# Substitutions in a nanobody directed at a DUF503 protein

The target was a DUF503 domain-containing protein from an unclassified Fusibacter.

Target sequence: MEEDLMTIAVMTVILYTPMCHDLKCKRRIVKSTKDKLSGHFNVSVAECDYHEDYHRALIGIAMIGSDARYLEAKIQTVINFLEKTVTVDFDIVEQTIEKW

Starting nanobody (both chains are numbered sequentially): EVQLVESGGGTVQPGGSLRLSCEVSGTNIRVLIAGWDRQAPGKQRELVATISSRGKTYYADSVKGRFAISRDKDKNTVYLEMNNLKPEDTAVYYCDVIVLYLLTRRLEVSWGQGTQVTVSS

Predicted structure:
């Protein structure tokens, strides 16, 4: 039986910051979101696009595990966490789980 | 390719109403967030209203209670109902959207050429 040694989950989320009037405002919200995710989960988090747009940001989230079903559940836990803790509206753009 | 067709602008007296429309077309797309910006002569472009794919709305303080944004459930048309219009609402109004291409999962920011709204006193 060929077993994959690890599984990788990647999720992209677009945040909407329509209340912001400058990049400083948006970057504060992005930093807060990244810090909350990294502080609560073992994840890698980065702003991936729209760096010069003060009304939106694309956030990438990645995590590694040995079990795809565990990572599927973890993705849902991250989504629920975002719904409870992020003060701005957002959409999930993509989520994928890949075996390596 | 995404295309936006804006309509509904015009000239009205103070206290009047207008309804702006933005029809978004494209193959295998989903509009995630849509909105309206405006720019008056000599002023910076400002966000007026947004509506997300989940129906959550945002309004600038200057238009709250007077403007209503909505979108057609079947699709890809976004409306801005503008009531109790004031001279300070005079501007070019731009529809803007973020779309997701369903086959490639790519995002595109797109906006229209604008429609003039004039509130003459």
């Amino acid at each position: 039986m060929e077993e994959d040694l690890m599984t990788i989950a990647v999720m992209t989320v677009i945040l909407y910051t329509p209340m912001c009037h400058d990049l400083k405002c948006k970057r504060r919200i992005v930093k807060s979101t990244k810090d909350k995710l990294s502080g609560h989960f073992n994840v890698s988090v980065a702003e991936c696009d729209y760096h010069e747009d003060y009304h939106r940001a694309l956030i990438g989230i990645a995590m590694i595990g040995s079990d795809a079903r565990y990572l599927e559940a973890k993705i849902q836990t991250v989504i629920n966490f975002l719904e409870k803790t992020v003060t701005v509206d957002f959409d999930i753009v993509e989520q994928t789980i890949e075996k390596w | 390719e995404v295309q936006l067709v804006e309509s509904g602008g015009g000239t009205v007296q103070p206290g009047g109403s207008l309804r702006l429309s933005c029809e978004v077309s494209g193959t295998n797309i989903r509009v995630l967030i849509a909105g309206w910006d405006r720019q008056a002569p000599g002023k910076q472009r400002e966000l007026v209203a947004t509506i997300s794919s989940r129906g959550k709305t945002y309004y600038a303080d200057s238009v709250k209670g007077r403007f209503a944004i909505s979108r057609d459930k079947d699709k890809n048309t976004v409306y801005l109902e503008m009531n109790n219009l004031k001279p300070e609402d005079t501007a070019v109004y731009y529809c803007d959207v973020i779309v997701l291409y369903l086959l490639t999962r790519r995002l595109e920011v797109s906006w229209g050429q604008g429609t003039q709204v004039t509130v003459s006193s």

All structures and binding effects described here were computed, and none was measured experimentally.

## L32->F, I33->A, K56->R and R105->L

Under L32->F, I33->A, K56->R and R105->L, predicted affinity fell far below that of the starting design, the initial reference. In that design, I33 of CDR1 lay against target Y16, K56 of CDR2 against target D89, and R105 of CDR3 hydrogen-bonded to the target backbone at V93. The variant had no reliable pose, and no single substitution could be blamed.

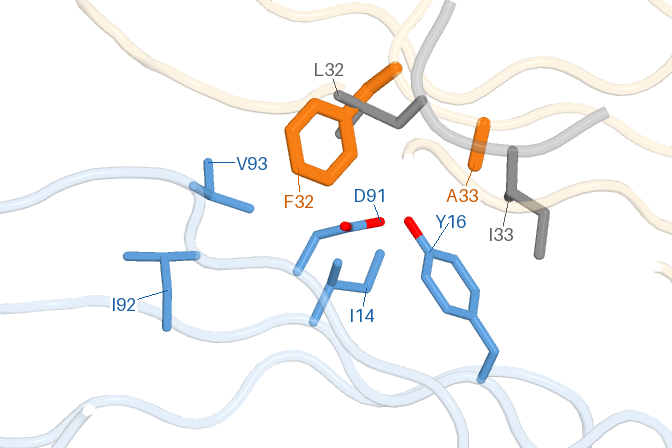
L32->F and I33->A near target I14, Y16 and D91, with old side chains gray, new ones orange and target residues blue. Only one of the repeated predictions is pictured each time, with dashes for its possible hydrogen bonds; the discussion ignores those that don't recur across predictions.

## D96->H, I98->F, R105->Y and L107->I

The variant with D96->H, I98->F, R105->Y and L107->I, all in CDR3, was predicted to bind far less strongly than the reference. Binder I98 had rested on target I14 and R56, and L107 on target Y50 and V93. Larger or differently branched side chains may have fitted poorly, but no dependable pose emerged to show this.

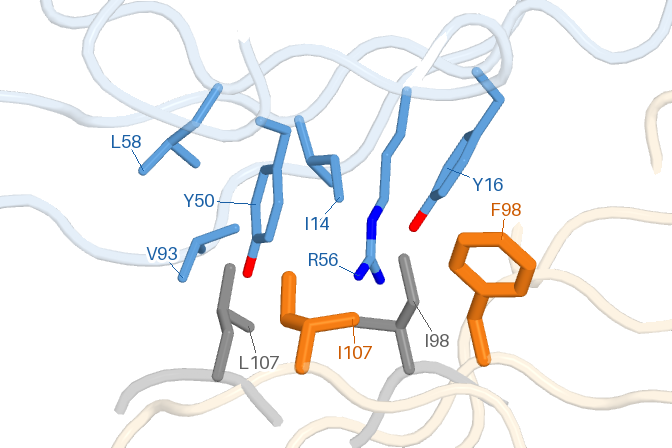
L107->I and I98->F near target I14, Y50, R56 and V93.

## I33->Y and I98->V

The predicted result of I33->Y and I98->V was an improvement, and this variant became the reference. The tyrosine kept the contact with target Y16, while the smaller valine left target I14 but stayed against target R56. Binder D96 gained a salt bridge to that arginine, V109 packed against it, and L107 reached target I14. Less bulk at position 98 may have let CDR3 settle around the arginine, although the two substitutions were not separated.

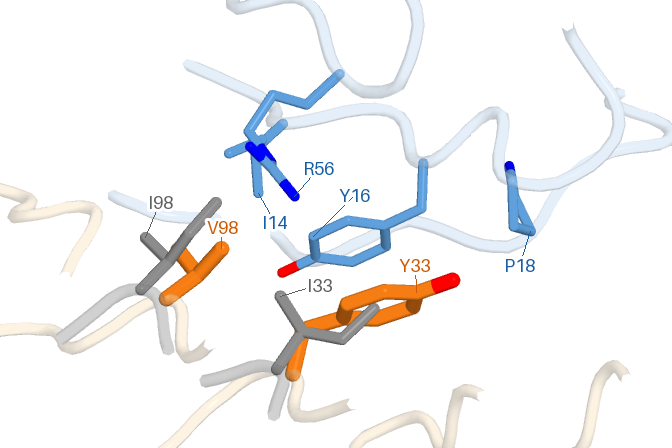
I98->V and I33->Y with target I14, Y16 and R56.

## L32->S, T50->F, S53->K and Y58->N

With L32->S, T50->F, S53->K and Y58->N, the modelled hold on the target loosened greatly. The binder adopted another pose, in which S32 and K53 engaged target E94, F50 met target Y16 and N58 hydrogen-bonded to target D89. These contacts apparently did not compensate for the old arrangement, in which S53 bonded to target D91 and Y58 covered target P18 and M19.

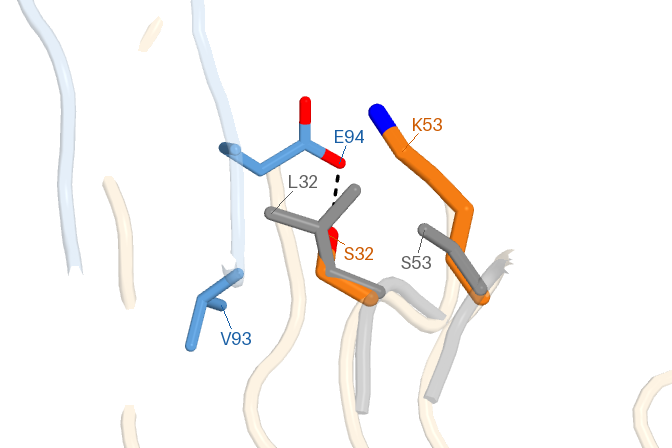
L32->S and S53->K near target V93 and E94, with the old binder laid onto the new pose.

## Y33->F, S53->K, K56->N and V98->W

Carrying Y33->F, S53->K, K56->N and V98->W, the modelled complex appeared far less stable than the reference. The substitutions removed the serine that bonded to target D91 and the lysine beside target D89, and put a very large ring where valine had met target R56. No pose could be trusted, so the cost of removing the hydroxyl from binder Y33 remained unknown.

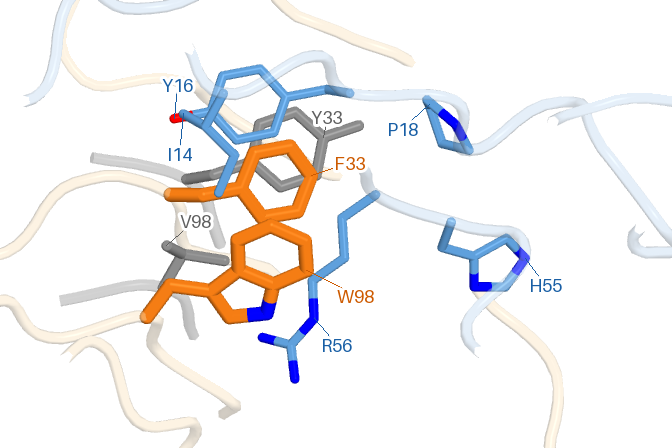
V98->W and Y33->F near target Y16, H55 and R56.

## S52->I, V98->T, E108->Q and V109->S

Under S52->I, V98->T, E108->Q and V109->S, predicted affinity rose, and all four were carried into a new reference. In CDR2, I52 gave up the serine's hydrogen bond to target D89 but packed against both D89 and Y16. In CDR3, T98 and S109 replaced nonpolar side chains and hydrogen-bonded to target R56 and Y50, respectively. Binder Q108, like the glutamate, only grazed target Y50.

Elsewhere, binder Y33 reached target R56, and binder R54 and K56 formed salt bridges with target D91 and D89. Binder L32 and S53 lost their interactions with target D91, and L107 left target I14. Small hydroxyl side chains plausibly suited the polar groups of the target's arginine and tyrosine, but the gain belonged to the set as a whole.

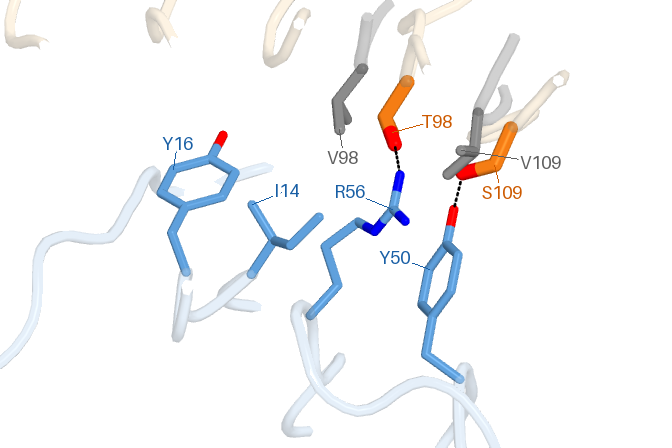
V98->T and V109->S with target Y50 and R56.

## K56->R

The K56->R variant was predicted to bind about as strongly as the reference and was not retained. The CDR2 arginine reproduced both the packing and the salt bridge with target D89, suggesting that either long, positive side chain served.

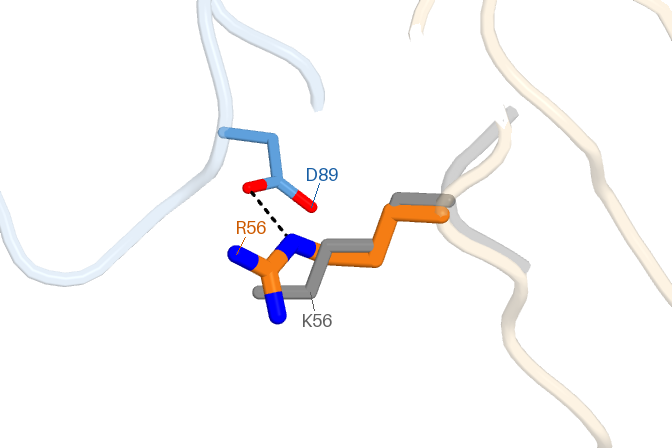
K56->R beside target D89.

## L100->V

L100->V amounted to a neutral change in predicted binding, and leucine stayed. Both side chains at this CDR3 position only brushed target V93, so shortening it probably left little to lose.

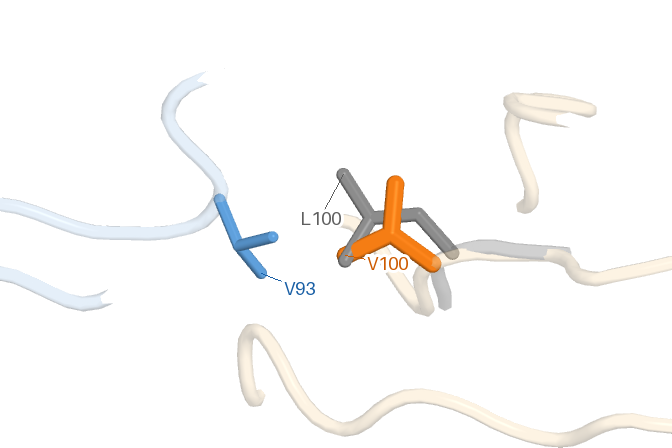
L100->V beside target V93.

## T50->V

With T50->V, the predicted hold on the target tightened, and the variant became the reference. The CDR2 threonine had scarcely reached target P18, and valine made no persistent target contact, yet binder S53 regained its hydrogen bond to target D91. Exchanging a hydroxyl for a methyl group may have adjusted the seating of CDR2; direct contacts did not explain the gain.

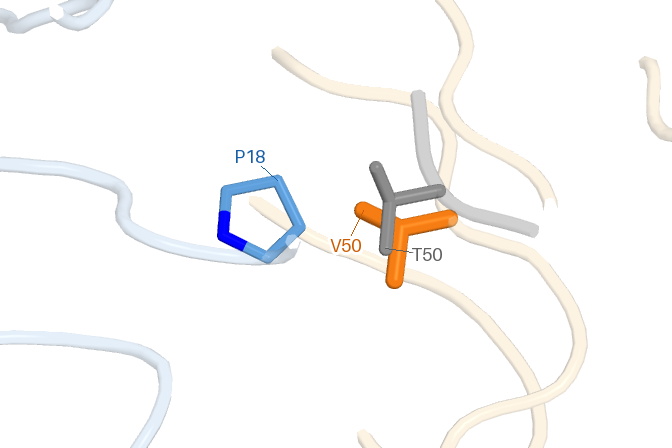
T50->V near target P18.

## L32->W and K56->W

Carrying L32->W and K56->W, the complex was predicted to be much less stable than the reference, and no credible pose was found. Binder L32 had lightly touched target I14, Y16 and D91, where tryptophan may have been too large. At binder position 56, tryptophan could not supply the charge that had paired with target D89.

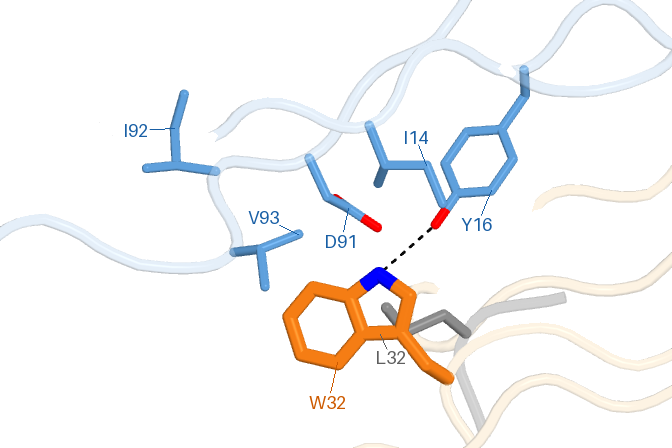
L32->W near target I14, Y16 and D91.

## Y33->K

Under Y33->K alone, predicted affinity dropped sharply, and the binder could not be placed with confidence. The CDR1 tyrosine had lain against target Y16 and R56. Lysine removed that broad ring and would have brought a positive charge near the arginine, both plausible causes.

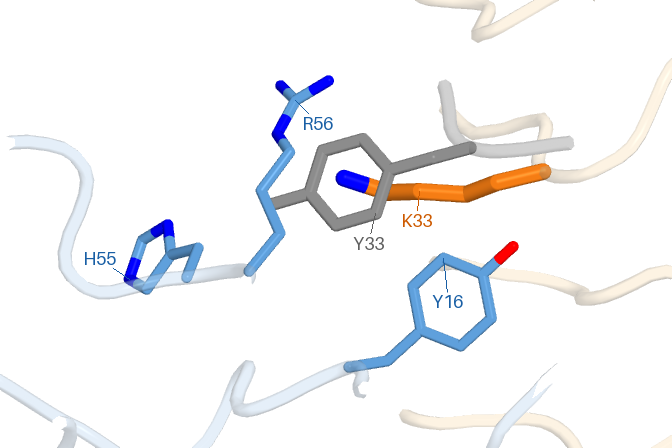
Y33->K near target Y16, H55 and R56.

## Y33->L

The Y33->L variant was also predicted to bind far less strongly than the reference. Leucine still met target Y16 but no longer packed against target R56. Since it added no charge, the result suggested that the tyrosine's reach and flat ring mattered beyond simple hydrophobicity.

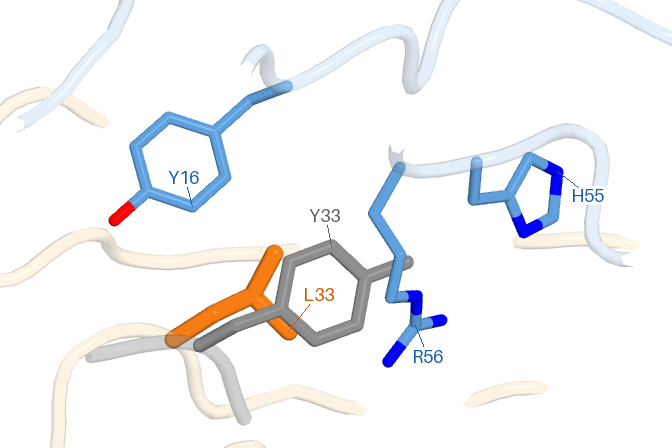
Y33->L near target Y16, H55 and R56.

## I52->S, K56->R, Y58->N and S109->V

Together, I52->S, K56->R, Y58->N and S109->V were a large predicted setback. Binder S52 lost target Y16, N58 left target P18 and M19, and V109 could not hydrogen-bond to target Y50. Binder Y33 and T98 also lost their interactions with target R56, and framework L47 left target H55. New contacts, including a salt bridge from binder R54 to target E83, did not compensate. K56->R kept its salt bridge and had been neutral alone, making the other three likelier causes.

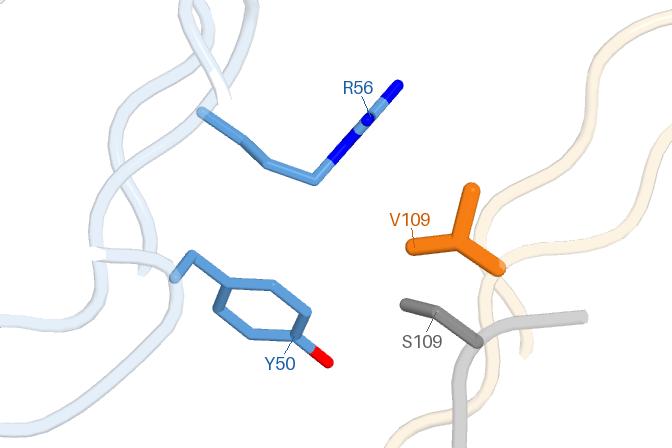
S109->V with target Y50 and R56.

## L100->V and R105->K

With L100->V and R105->K, the modelled hold was essentially unchanged, and neither was kept. Binder V100 remained marginal to target V93. The lysine still lay against target E94 but lacked the arginine's hydrogen bond to the V93 backbone, which therefore seemed dispensable.

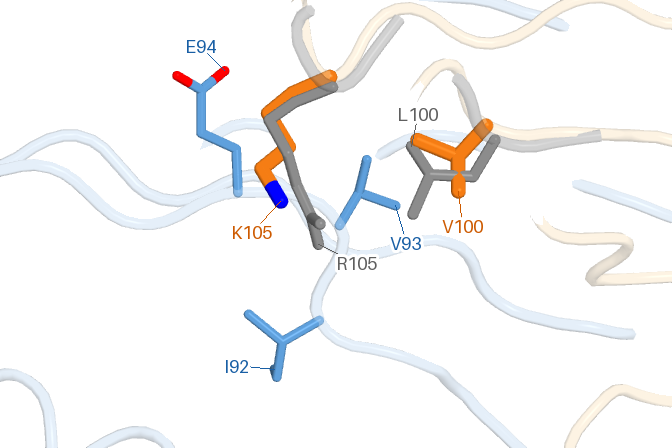
R105->K and L100->V near target V93 and E94.

## S109->F

Carrying S109->F, the modelled complex appeared less stable than the reference. Phenylalanine spread across target Y50, D53 and R56, and binder V50 met target P18, but the hydrogen bond to target Y50 disappeared. A nonpolar ring among charged groups was apparently a poor exchange for that bond, despite the wider contact.

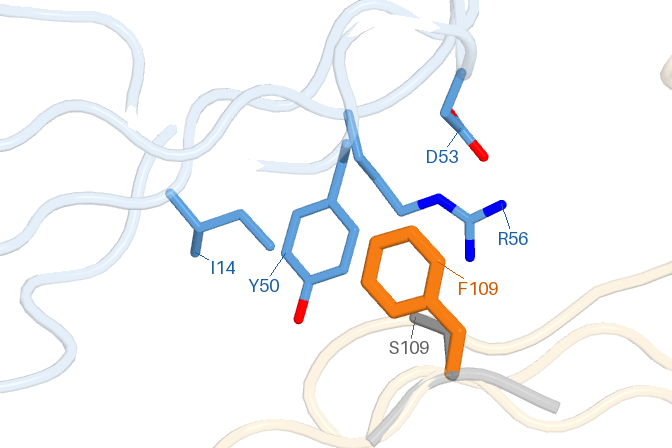
S109->F with target Y50, D53 and R56.

## Y33->H, I52->T, Q108->S and S109->V

Under Y33->H, I52->T, Q108->S and S109->V, predicted affinity moved steeply downward. Binder T52 kept its packing and added a hydrogen bond to target D89, while S108 stayed peripheral. However, H33 touched only target Y16, V109 lost the bond to target Y50, and both the T98 bond to target R56 and the K56 salt bridge to target D89 vanished. The loss could not be apportioned, although histidine, like leucine, failed to reach the arginine.

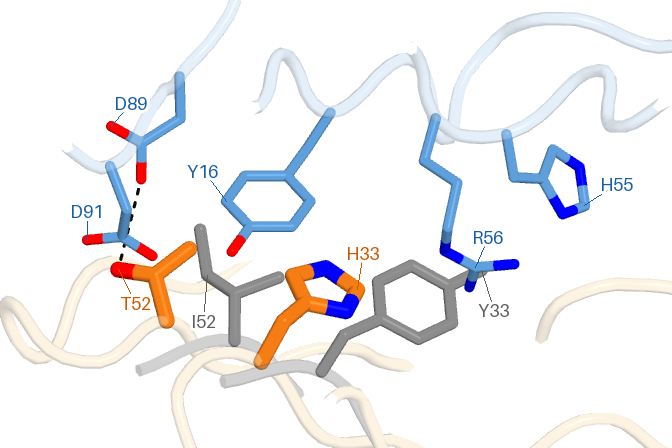
I52->T and Y33->H among target Y16, R56, D89 and D91.

## D96->N

The D96->N variant was predicted to bind about as strongly as the reference, which kept its aspartate. A hydrogen bond to target R56 replaced the salt bridge, suggesting that a polar partner was sufficient at this CDR3 position even without a charge.

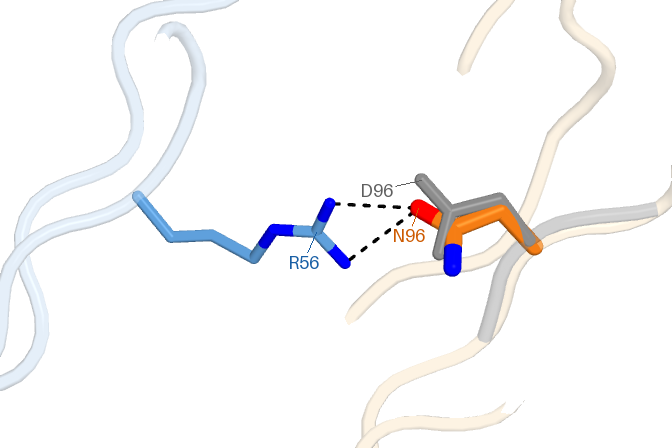
D96->N beside target R56.

## L32->F and T98->I

L32->F with T98->I was a major setback in predicted binding. Binder F32 packed against target I14, D91 and V93 and made a backbone hydrogen bond to Y16. Binder I98 contacted target I14, Y50 and R56 but could not hydrogen-bond to the arginine. Binder R105 traded its backbone bond for a salt bridge with target E94, and L100 replaced L107 against target V93. The added bulk may have displaced CDR3, but neither substitution was tested alone.

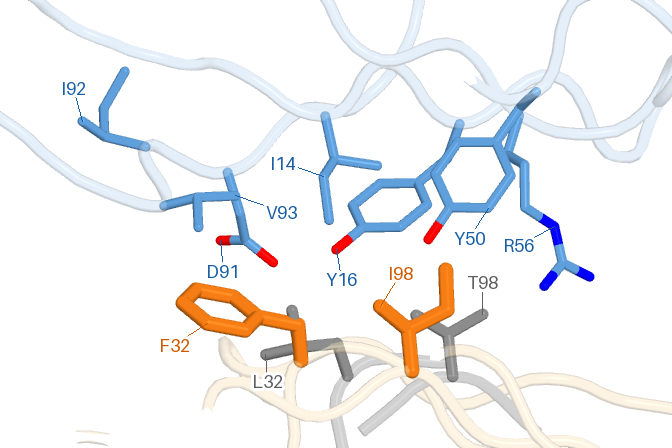
L32->F and T98->I among target I14, Y16, R56, D91 and V93.

## I52->T, D96->Y, T98->S and L100->R

With I52->T, D96->Y, T98->S and L100->R, the predicted hold loosened greatly and the pose changed. Binder T52 shifted to target D91, and R100 formed a salt bridge with target E94. Binder Y96 only skimmed target Y50 and R56, and S98 made no lasting contact. Losing both polar interactions with target R56 may have removed an anchor of the original pose.

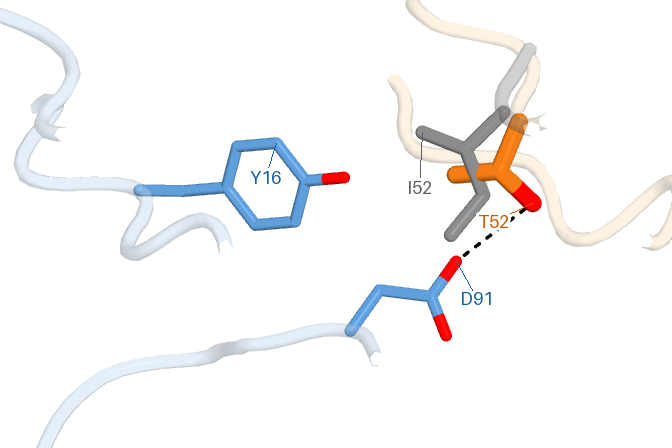
I52->T near target Y16 and D91, with the old binder laid onto the new pose.

## The final design

The best design overall was the reference established by T50->V. It differed from the start by I33->Y, T50->V, S52->I, I98->T, E108->Q and V109->S, had a confidently modelled interface, and was predicted to bind far better.

Final sequence: EVQLVESGGGTVQPGGSLRLSCEVSGTNIRVLYAGWDRQAPGKQRELVAVIISRGKTYYADSVKGRFAISRDKDKNTVYLEMNNLKPEDTAVYYCDVTVLYLLTRRLQSSWGQGTQVTVSS

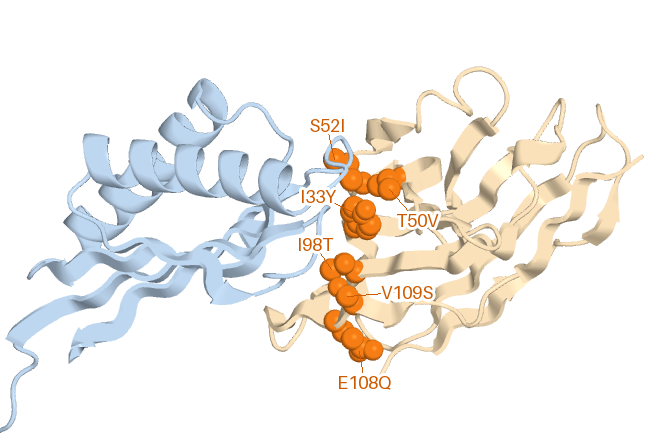
The whole final complex, with the target pale blue, the binder pale orange and side chains that differ from the start as orange spheres.

## What the target favored in a binder

The predictions favored a binder organized around target Y16 and R56. Tyrosine at binder position 33 spanned both, and replacing it with lysine or leucine was very costly. Target R56 was further served by aspartate or asparagine at 96 and threonine at 98, and target Y50 by a small hydrogen-bonding serine at 109.

In CDR2, the favored arrangement placed isoleucine at 52 against target Y16 and D89, serine at 53 toward target D91, and lysine or arginine at 56 toward target D89. Valine was preferred to threonine at 50, probably indirectly. Binder Y58 and framework L47 covered target P18, M19 and H55, while L107 and arginine or lysine at 105 met target V93 and E94, though the individual contributions of these contacts were not isolated.

The predictions disfavored phenylalanine at binder position 109, and every variant with an aromatic residue at 32 or 98 fared much worse, although always alongside other substitutions. Added bulk and new salt bridges to target E94 did not make up for disturbing the close, polar fit around target R56.